User: The target is a BrnT family toxin from a Chloroflexota bacterium.

Target sequence: MSRYDWDQEKARVNLAKHGVSFEDAETVPGSGLARWAPDPLGHNDSARFVITGYSARGVLLVVVTSEHGPRPRIISARRATKREQHAYEARP

Starting binder: MIIELPGLRIEPFEAIVDDKALYSLSIEYRGMKYNVAVNENGAVQVYSREPGGLAKKISLSELPEDLRKKVIEVFKEIFGIEVEEQ

Backbone model:
């Protein structure tokens, strides 16, 4: 299952602020080239990940998720910065 | 570069979180998934995940012994980072 939950008001705010829909963002975690980094702001009872990868629309996104409850949730999503894109492409 | 051995797959990568580097390993080991990351200050985070399950935060010492030794080796060889055994 590739579906994520999210707060609809946060999705509207995120789209207005960043120009990125959560519908597009949810296509990132399941892509074969997505990279998952633990977010230091995660809590003991809910892991947070910063997930970088190309969306189904071909945009390199940074998606923050939280794993509280039985389904992961999208917290925010935005386009990668140039520095983040260079790090993504550099692959050690 | 992906490191593949029988029953073990490790993908090292650098991520940017809050404008800081986070040196990361994505791991598959004997049906479990793990994420291990070290920040610029040397702080270590480890998560484990059963197939289809949620991530659980664990300590480095909670990794299976052979995996823990390999993780420490990979951080040193790939990122030049010394991670202390526990």
């Amino acid at each position: 299952m590739s579906r994520y939950d999210w707060d609809q008001e946060k999705a509207r705010v995120n789209l207005a602020k960043h120009g990125v829909s959560f519908e597009d963002a949810e296509t990132v975690p399941g892509s074969g080239l997505a990279r998952w980094a633990p977010d230091p702001l995660g809590h003991n009872d809910s892991a947070r990940f910063v997930i970088t990868g190309y969306s189904a629309r071909g945009v390199l996104l940074v998606v923050v998720t939280s794993e509280h409850g039985p389904r992961p949730r999208i917290i925010s999503a935005r386009r990668a910065t140039k520095r983040e894109q260079h790090a993504y492409e550099a692959r050690p | 570069m992906i490191i593949e051995l029988p029953g073990l797959r490790i993908e090292p990568f650098e991520a940017i979180v809050d404008d800081k580097a986070l040196y990361s390993l994505s791991i598959e080991y004997r049906g479990m998934k793990y994420n291990v990351a070290v920040n610029e200050n040397g702080a270590v985070q480890v998560y484990s995940r059963e197939p289809g399950g949620l991530a659980k935060k664990i300590s480095l010492s909670e990794l299976p012994e052979d995996l823990r030794k390999k993780v420490i080796e990979v951080f040193k060889e790939i990122f030049g980072i010394e991670v202390e055994e526990q």

Model: All structures here are modelled, so every effect on binding is a prediction, not a measurement.

User: Is a mutant with E11M, I16L, N35R and Q45W predicted to bind more weakly or more strongly than the starting design? On the target, Glu11 forms salt bridges with Arg35 and Arg91, Ile16 packs against Arg83, Glu84 and Ala87, Asn35 hydrogen-bonds to the Trp36 backbone, and Gln45 grazes Pro38 to Pro40.

Model: Far more weakly, the prediction says. No reliable bound arrangement emerges, so there are no new contacts to interpret and no single mutation to blame. The starting design remains the reference.

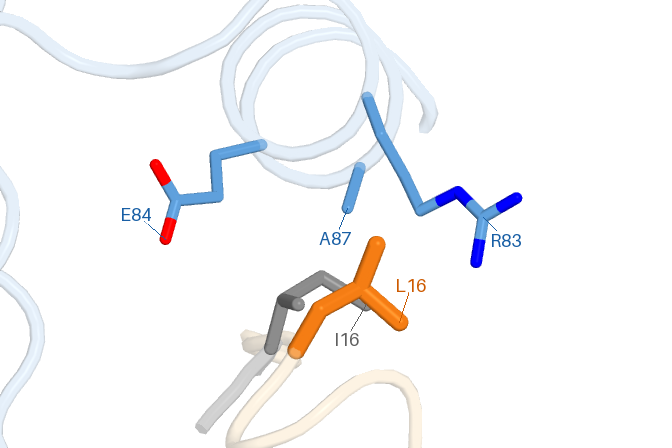
Binder mutation I16L beside target Arg83, Glu84 and Ala87, with the old side chain gray, the new one orange and target residues blue. Here and below, any dashes link polar atoms that lie close in one sampled model; the text goes by what most predictions agree on, which may be fewer bonds.

User: Is D18Q bad news for predicted binding? Binder Asp18 sits in a loop near the target's Asp39.

Model: No, it is predicted to be good news. Gln18 lightly touches the target's Asp39 and Leu41, and binder Val17 now packs against Asp39. The neutral amide probably relieves repulsion between neighboring negative charges. This mutant becomes the reference.

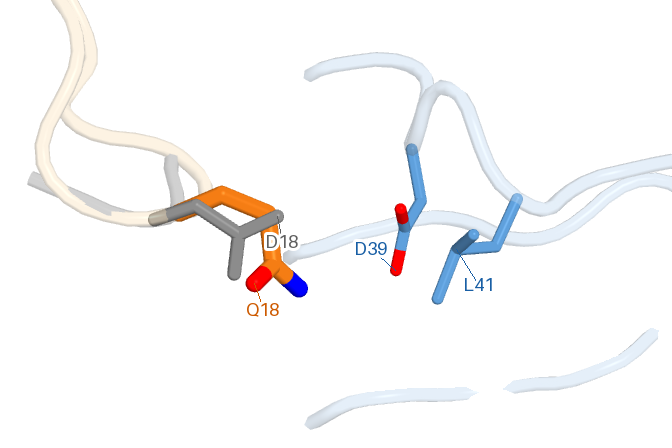
Binder mutation D18Q with target Asp39 and Leu41.

User: Could K20E weaken the modelled interaction? Binder Lys20, on the third strand, only brushes the target's Arg83.

Model: Yes, it is predicted to weaken it, and the reference stands. Glu20 also only brushes Arg83, forming no salt bridge, while the backbone hydrogen bond between binder Met1 and target Pro92 disappears. The local contacts do not explain the decline.

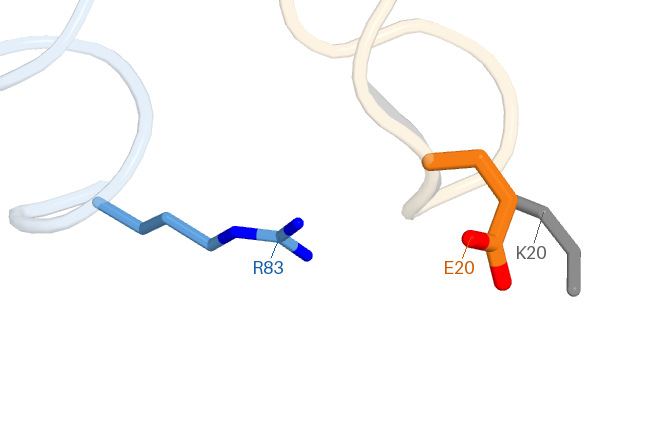
Binder mutation K20E with target Arg83.

User: Does N35H with V36I retain, exceed or fall short of the reference's predicted binding? On the fourth strand, Asn35 bonds to the target's Trp36 backbone and rests on Phe49, while Val36 has no lasting target contact.

Model: It exceeds it in the prediction. His35 gives up the hydrogen bond but packs against the target's Trp36, Pro38 and Phe49, and Ile36 stays out of contact. Binder Met1, Glu11 and Val17 lose their links to target Pro92, Arg91 and Asp39, respectively. A flat ring plausibly suits this aromatic and proline surface, though neither mutation is tested alone. Both are carried forward.

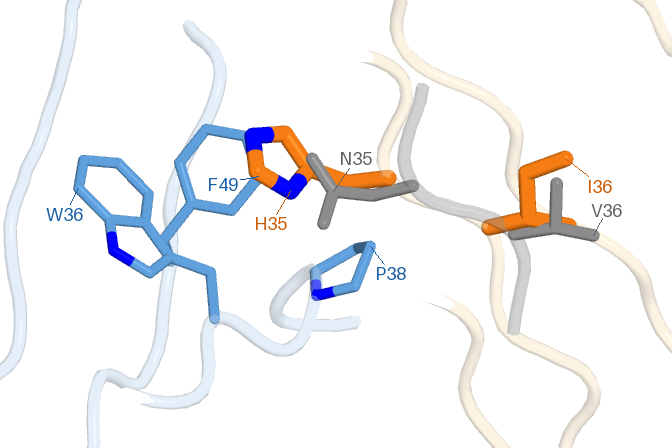
Binder mutations N35H and V36I with target Trp36, Pro38 and Phe49.

User: What would you anticipate from E14I with Q45M? Binder Glu14 grazes the target's Ala87, and Gln45, on the fifth strand, lies against its Pro38.

Model: A predicted improvement, so both join the reference. Ile14 still only grazes Ala87, while Met45 covers the target's Pro40 as well as Pro38. A flexible, nonpolar side chain may fit those proline rings better than an amide, but the gain belongs to the pair.

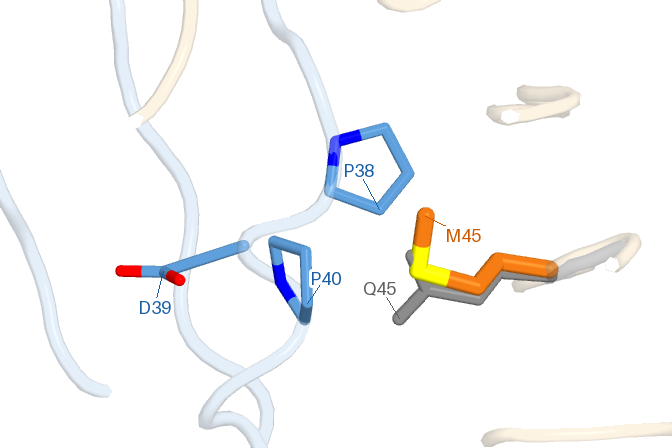
Binder mutation Q45M with target Pro38, Asp39 and Pro40.

User: Consider M1L, I16N, H35Y and K57H. Do they raise, lower or preserve computed binding? Met1 again has its backbone bond to target Pro92. Ile16 lies on the target's helical Arg83, Glu84 and Ala87, His35 on its Trp36, Pro38 and Phe49, and Lys57 on its Asn44.

Model: They lower predicted binding sharply, and none is kept. Tyr35 retains the same partners and His57 adds a hydrogen bond to Asn44, but Leu1 and Asn16 hardly reach the target. Binder Asp19 loses its bond to target Arg83, and Leu54 leaves target Glu67 and Pro70. Polar Asn16 may be a poor substitute for nonpolar packing on the helix, although it is only one suspect.

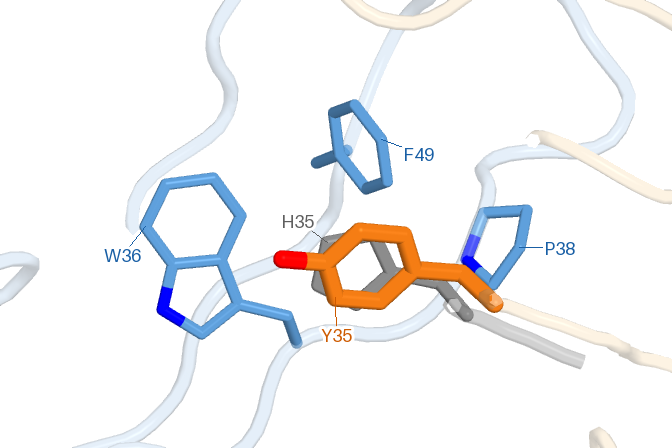
Binder mutation H35Y with target Trp36, Pro38 and Phe49.

User: Would the loop mutations D19K, L54W, A55L and K57V make predicted binding weaker or stronger? Asp19 has a salt bridge and backbone bond to target Arg83. Leu54 rests on target Glu67 and Pro70, Ala55 touches target Phe49 and bonds to Glu67 through the backbone, and Lys57 meets target Asn44.

Model: Much weaker, by prediction, so the reference is unchanged. Lys19 loses both links to Arg83, Trp54 shifts onto target Gly69 and Pro70, Leu55 keeps its partners but loses the hydrogen bond, and Val57 loses contact. Binder His35 also leaves target Pro38, though Leu22 settles on it and Val17 reaches target Asp39. Reversing a charge beside arginine and crowding a loop could both contribute.

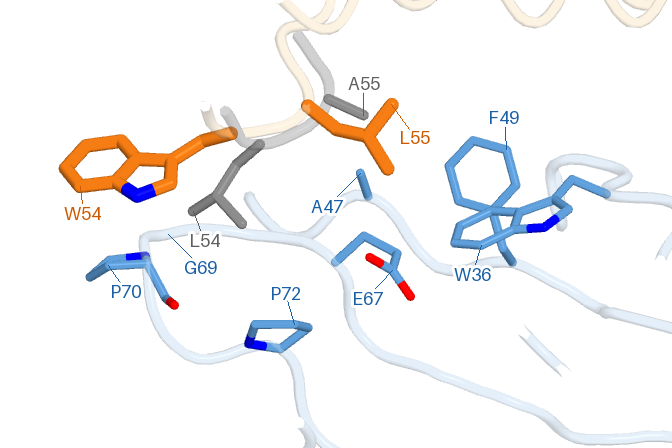
Binder mutations A55L and L54W with target Trp36, Ala47, Phe49, Glu67, Gly69, Pro70 and Pro72.

User: Is F13L with I16H bad news? Both sit on the second strand, Phe13 against the target's Arg35 and Trp36, and Ile16 against its helix.

Model: Yes, very bad news for predicted binding, and both are dropped. The model finds no dependable placement for the binder. Disturbing two packing sites on one strand may be too much, but their effects cannot be separated.

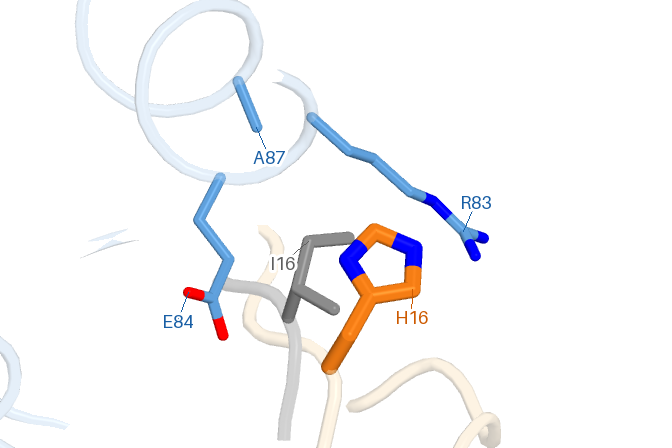
Binder mutation I16H with target Arg83, Glu84 and Ala87.

User: Could F13M with K20R weaken the modelled interaction? Phe13 covers target Arg35 and Trp36, and Lys20 skims target Arg83.

Model: Yes, it is expected to weaken it greatly, and the reference stays. Met13 keeps Arg35 but loses Trp36, and Arg20 makes no stable contact. Methionine may lack the broad, flat face needed here, though Arg20 could share the blame.

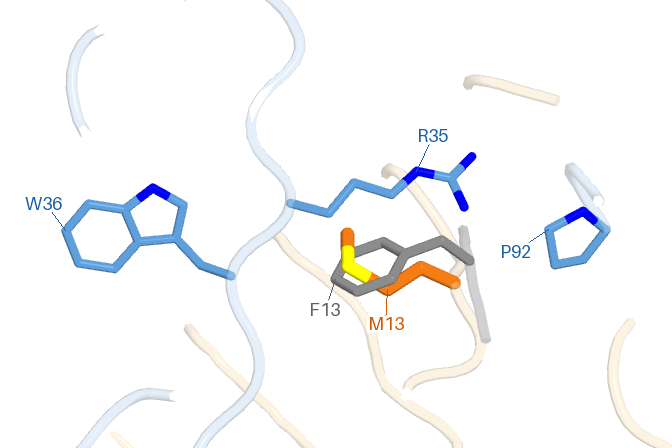
Binder mutation F13M with target Arg35, Trp36 and Pro92.

User: Does Q18K retain, exceed or fall short of the reference's computed binding? Binder Gln18 just touches the target's Leu41.

Model: It retains it, by prediction. Lys18 forms a salt bridge with target Asp39 and packs on Leu41, yet brings no clear gain, so Gln18 stays. Removing the negative charge may be what matters here, since an exposed salt bridge competes with water.

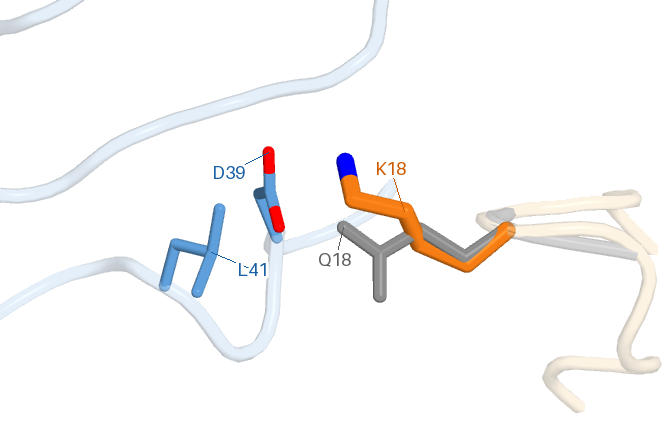
Binder mutation Q18K with target Asp39 and Leu41.

User: What would you expect from M1D, A15L, V17Y and L22A? Met1 has its backbone bond to target Pro92. Ala15 grazes target Ala37, Val17 packs on target Val50, and Leu22 lightly touches target Ala37, Pro38 and Pro40.

Model: An improvement in modelled binding, making this mutant the reference. Leu15 packs on Ala37 and Val50, Tyr17 spreads across the target's Pro40, Leu41, Val50, Val62 and Val64, and Ala22 sits on Pro40. Asp1 loses contact, and binder Met45 leaves Pro40. Binder Pro12 and Lys20 reach target Pro92 and Leu41, respectively, and Gln18 gains a backbone bond to target Glu84. The larger side chains probably fill a hydrophobic patch on the target's sheet, with Ala22 perhaps making room, but no mutation is isolated.

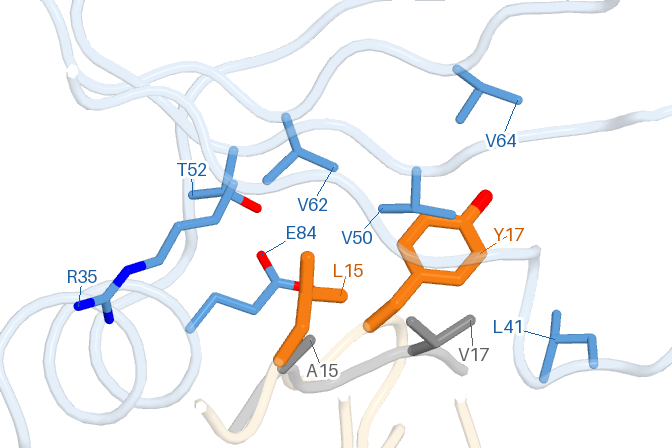
Binder mutations V17Y and A15L with target Arg35, Leu41, Val50, Thr52, Val62, Val64 and Glu84.

User: Consider F13D, replacing the ring that lies on target Arg35 and Trp36. Does it raise, lower or preserve modelled binding?

Model: It lowers predicted binding greatly, so Phe13 stays. Asp13 forms salt bridges with target Arg35 and Arg91 but abandons Trp36, and binder Pro12 and Ile78 both lose target Pro92. This lone mutation suggests that charge pairing cannot replace the ring's packing, which fits the leucine and methionine mutants too.

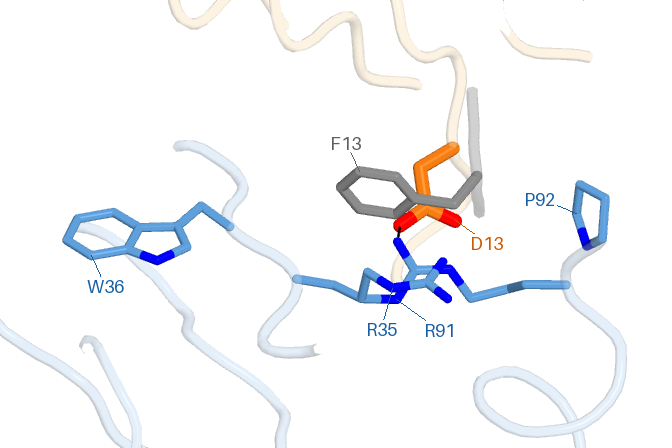
Binder mutation F13D with target Arg35, Trp36, Arg91 and Pro92.

User: Is the mutant with I16V and I78V predicted to bind more weakly or more strongly? Ile16 packs on target Arg83, Glu84 and Ala87, and Ile78, in the binder's helix, on target Pro92.

Model: Probably neither, as the predictions are roughly equal. Val16 loses Arg83 but keeps Glu84 and Ala87, and Val78 still meets Pro92. Valine shares isoleucine's nonpolar, beta-branched shape, which suits a strand and may explain the tolerance at 16. The reference keeps both isoleucines.

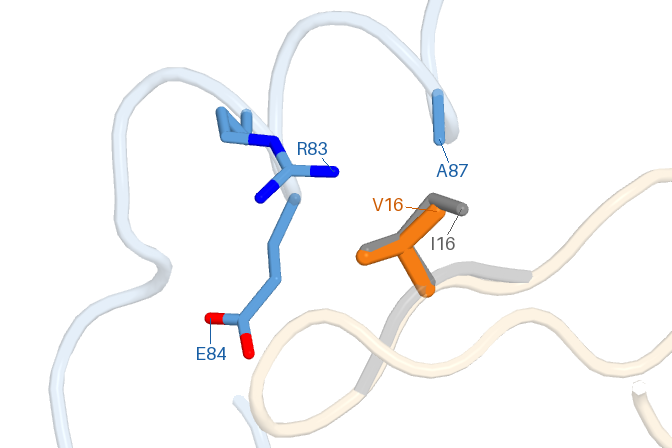
Binder mutation I16V with target Arg83, Glu84 and Ala87.

User: Is L15T with I16F bad news? Leu15 lies on the target's Ala37 and Val50, and Ile16 on its helix.

Model: Yes, the predicted loss is large, and neither is kept. Thr15 has the same partners, while Phe16 touches target Arg83 and Ala87 but not Glu84. Binder Tyr17 loses target Val62, and Gln18 loses its bond to Glu84. The bulky ring may displace the strand, or threonine may cover the hydrophobic patch less well.

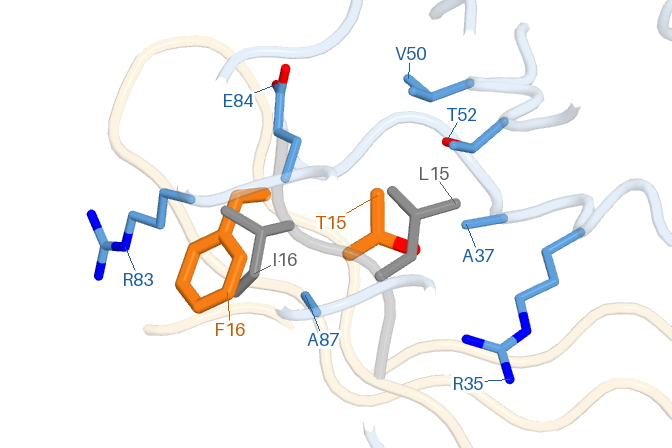
Binder mutations I16F and L15T with target Arg35, Ala37, Val50, Thr52, Arg83, Glu84 and Ala87.

User: Could E11F, P12T, I16F and R49F weaken the modelled interaction? On the target, Glu11 pairs with Arg35, Pro12 rests on Pro92, Ile16 meets the helix, and Arg49 packs on Trp36 and pairs with Glu67.

Model: Yes, they are predicted to weaken it severely, so the reference holds. Both salt bridges vanish: Phe11 makes no lasting contact, and binder Phe49 simply packs on the target's Trp36, Phe49 and Glu67. Thr12 only grazes Pro92, and Phe16 and Gln18 again lose Glu84. Binder His35 and Leu54 leave target Pro38 and Pro70, respectively. Lost charge pairs and bulk at 16 are both plausible causes.

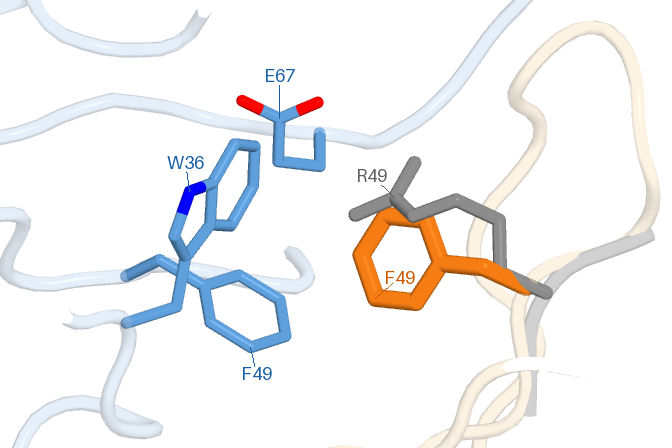
Binder mutation R49F with target Trp36, Phe49 and Glu67.

User: Does Q18Y with K57R retain, exceed or fall short of the reference's computed binding? Gln18 has its backbone bond to target Glu84, and Lys57 now skims target Asp45.

Model: It is predicted to retain it. Tyr18 keeps that bond and both packs against and hydrogen-bonds to target Arg78. Arg57 has no persistent contact, and binder Asp19 loses its salt bridge with target Arg83. Gains and losses may cancel, and the reference is unchanged.

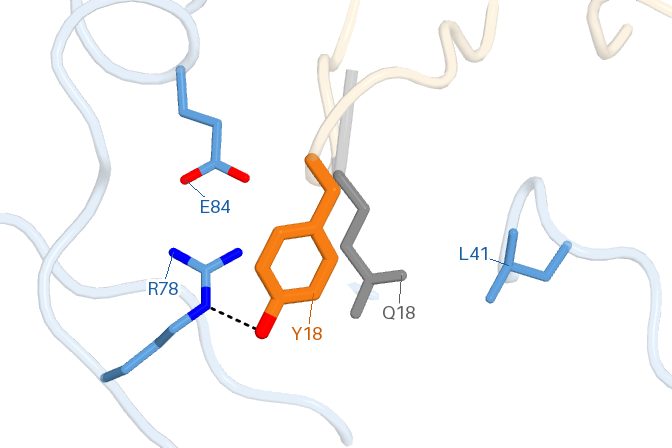
Binder mutation Q18Y with target Leu41, Arg78 and Glu84.

User: Which design is best overall, and what does this target want?

Model: The best carries M1D, E14I, A15L, V17Y, D18Q, L22A, N35H, V36I and Q45M. It is predicted to bind far better than the start, with a confidently modelled interface.

Final binder: DIIELPGLRIEPFILIYQDKAAYSLSIEYRGMKYHIAVNENGAVMVYSREPGGLAKKISLSELPEDLRKKVIEVFKEIFGIEVEEQ

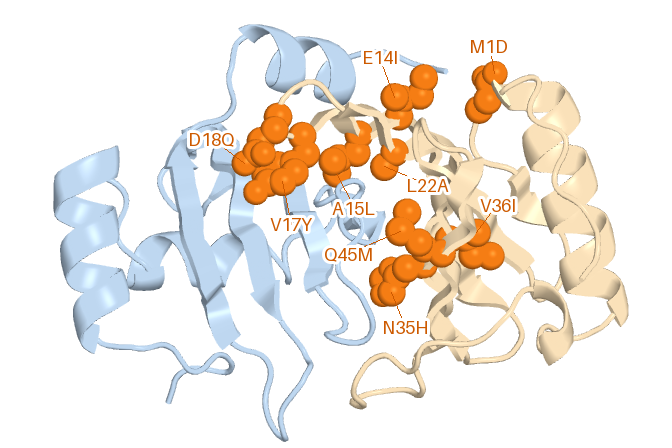
The final complex, with the target pale blue, the binder pale orange and side chains that differ from the start as orange spheres.

The predictions favor nonpolar packing along the binder's second strand: aromatic Phe13 on target Arg35 and Trp36, beta-branched isoleucine or valine at 16 on the target helix, and large Leu15 and Tyr17 on the patch around target Val50. Nearby, they favor small Ala22 on target Pro40, His35 on target Trp36, Pro38 and Phe49, and Met45 on Pro38. Binder Glu11, Asp19 and Arg49 supply opposite charges to target Arg35, Arg83 and Glu67, while Leu54 and Ala55 fit the loop around Glu67. Apart from Phe13, these preferences rest on grouped mutations.

Binder position 18 accepts glutamine, lysine or tyrosine. The predictions argue against aspartate there, glutamate at 20, losing the ring at 13 and, less certainly, polar or bulky residues at 16. They favor preserving close packing over trading it for extra salt bridges.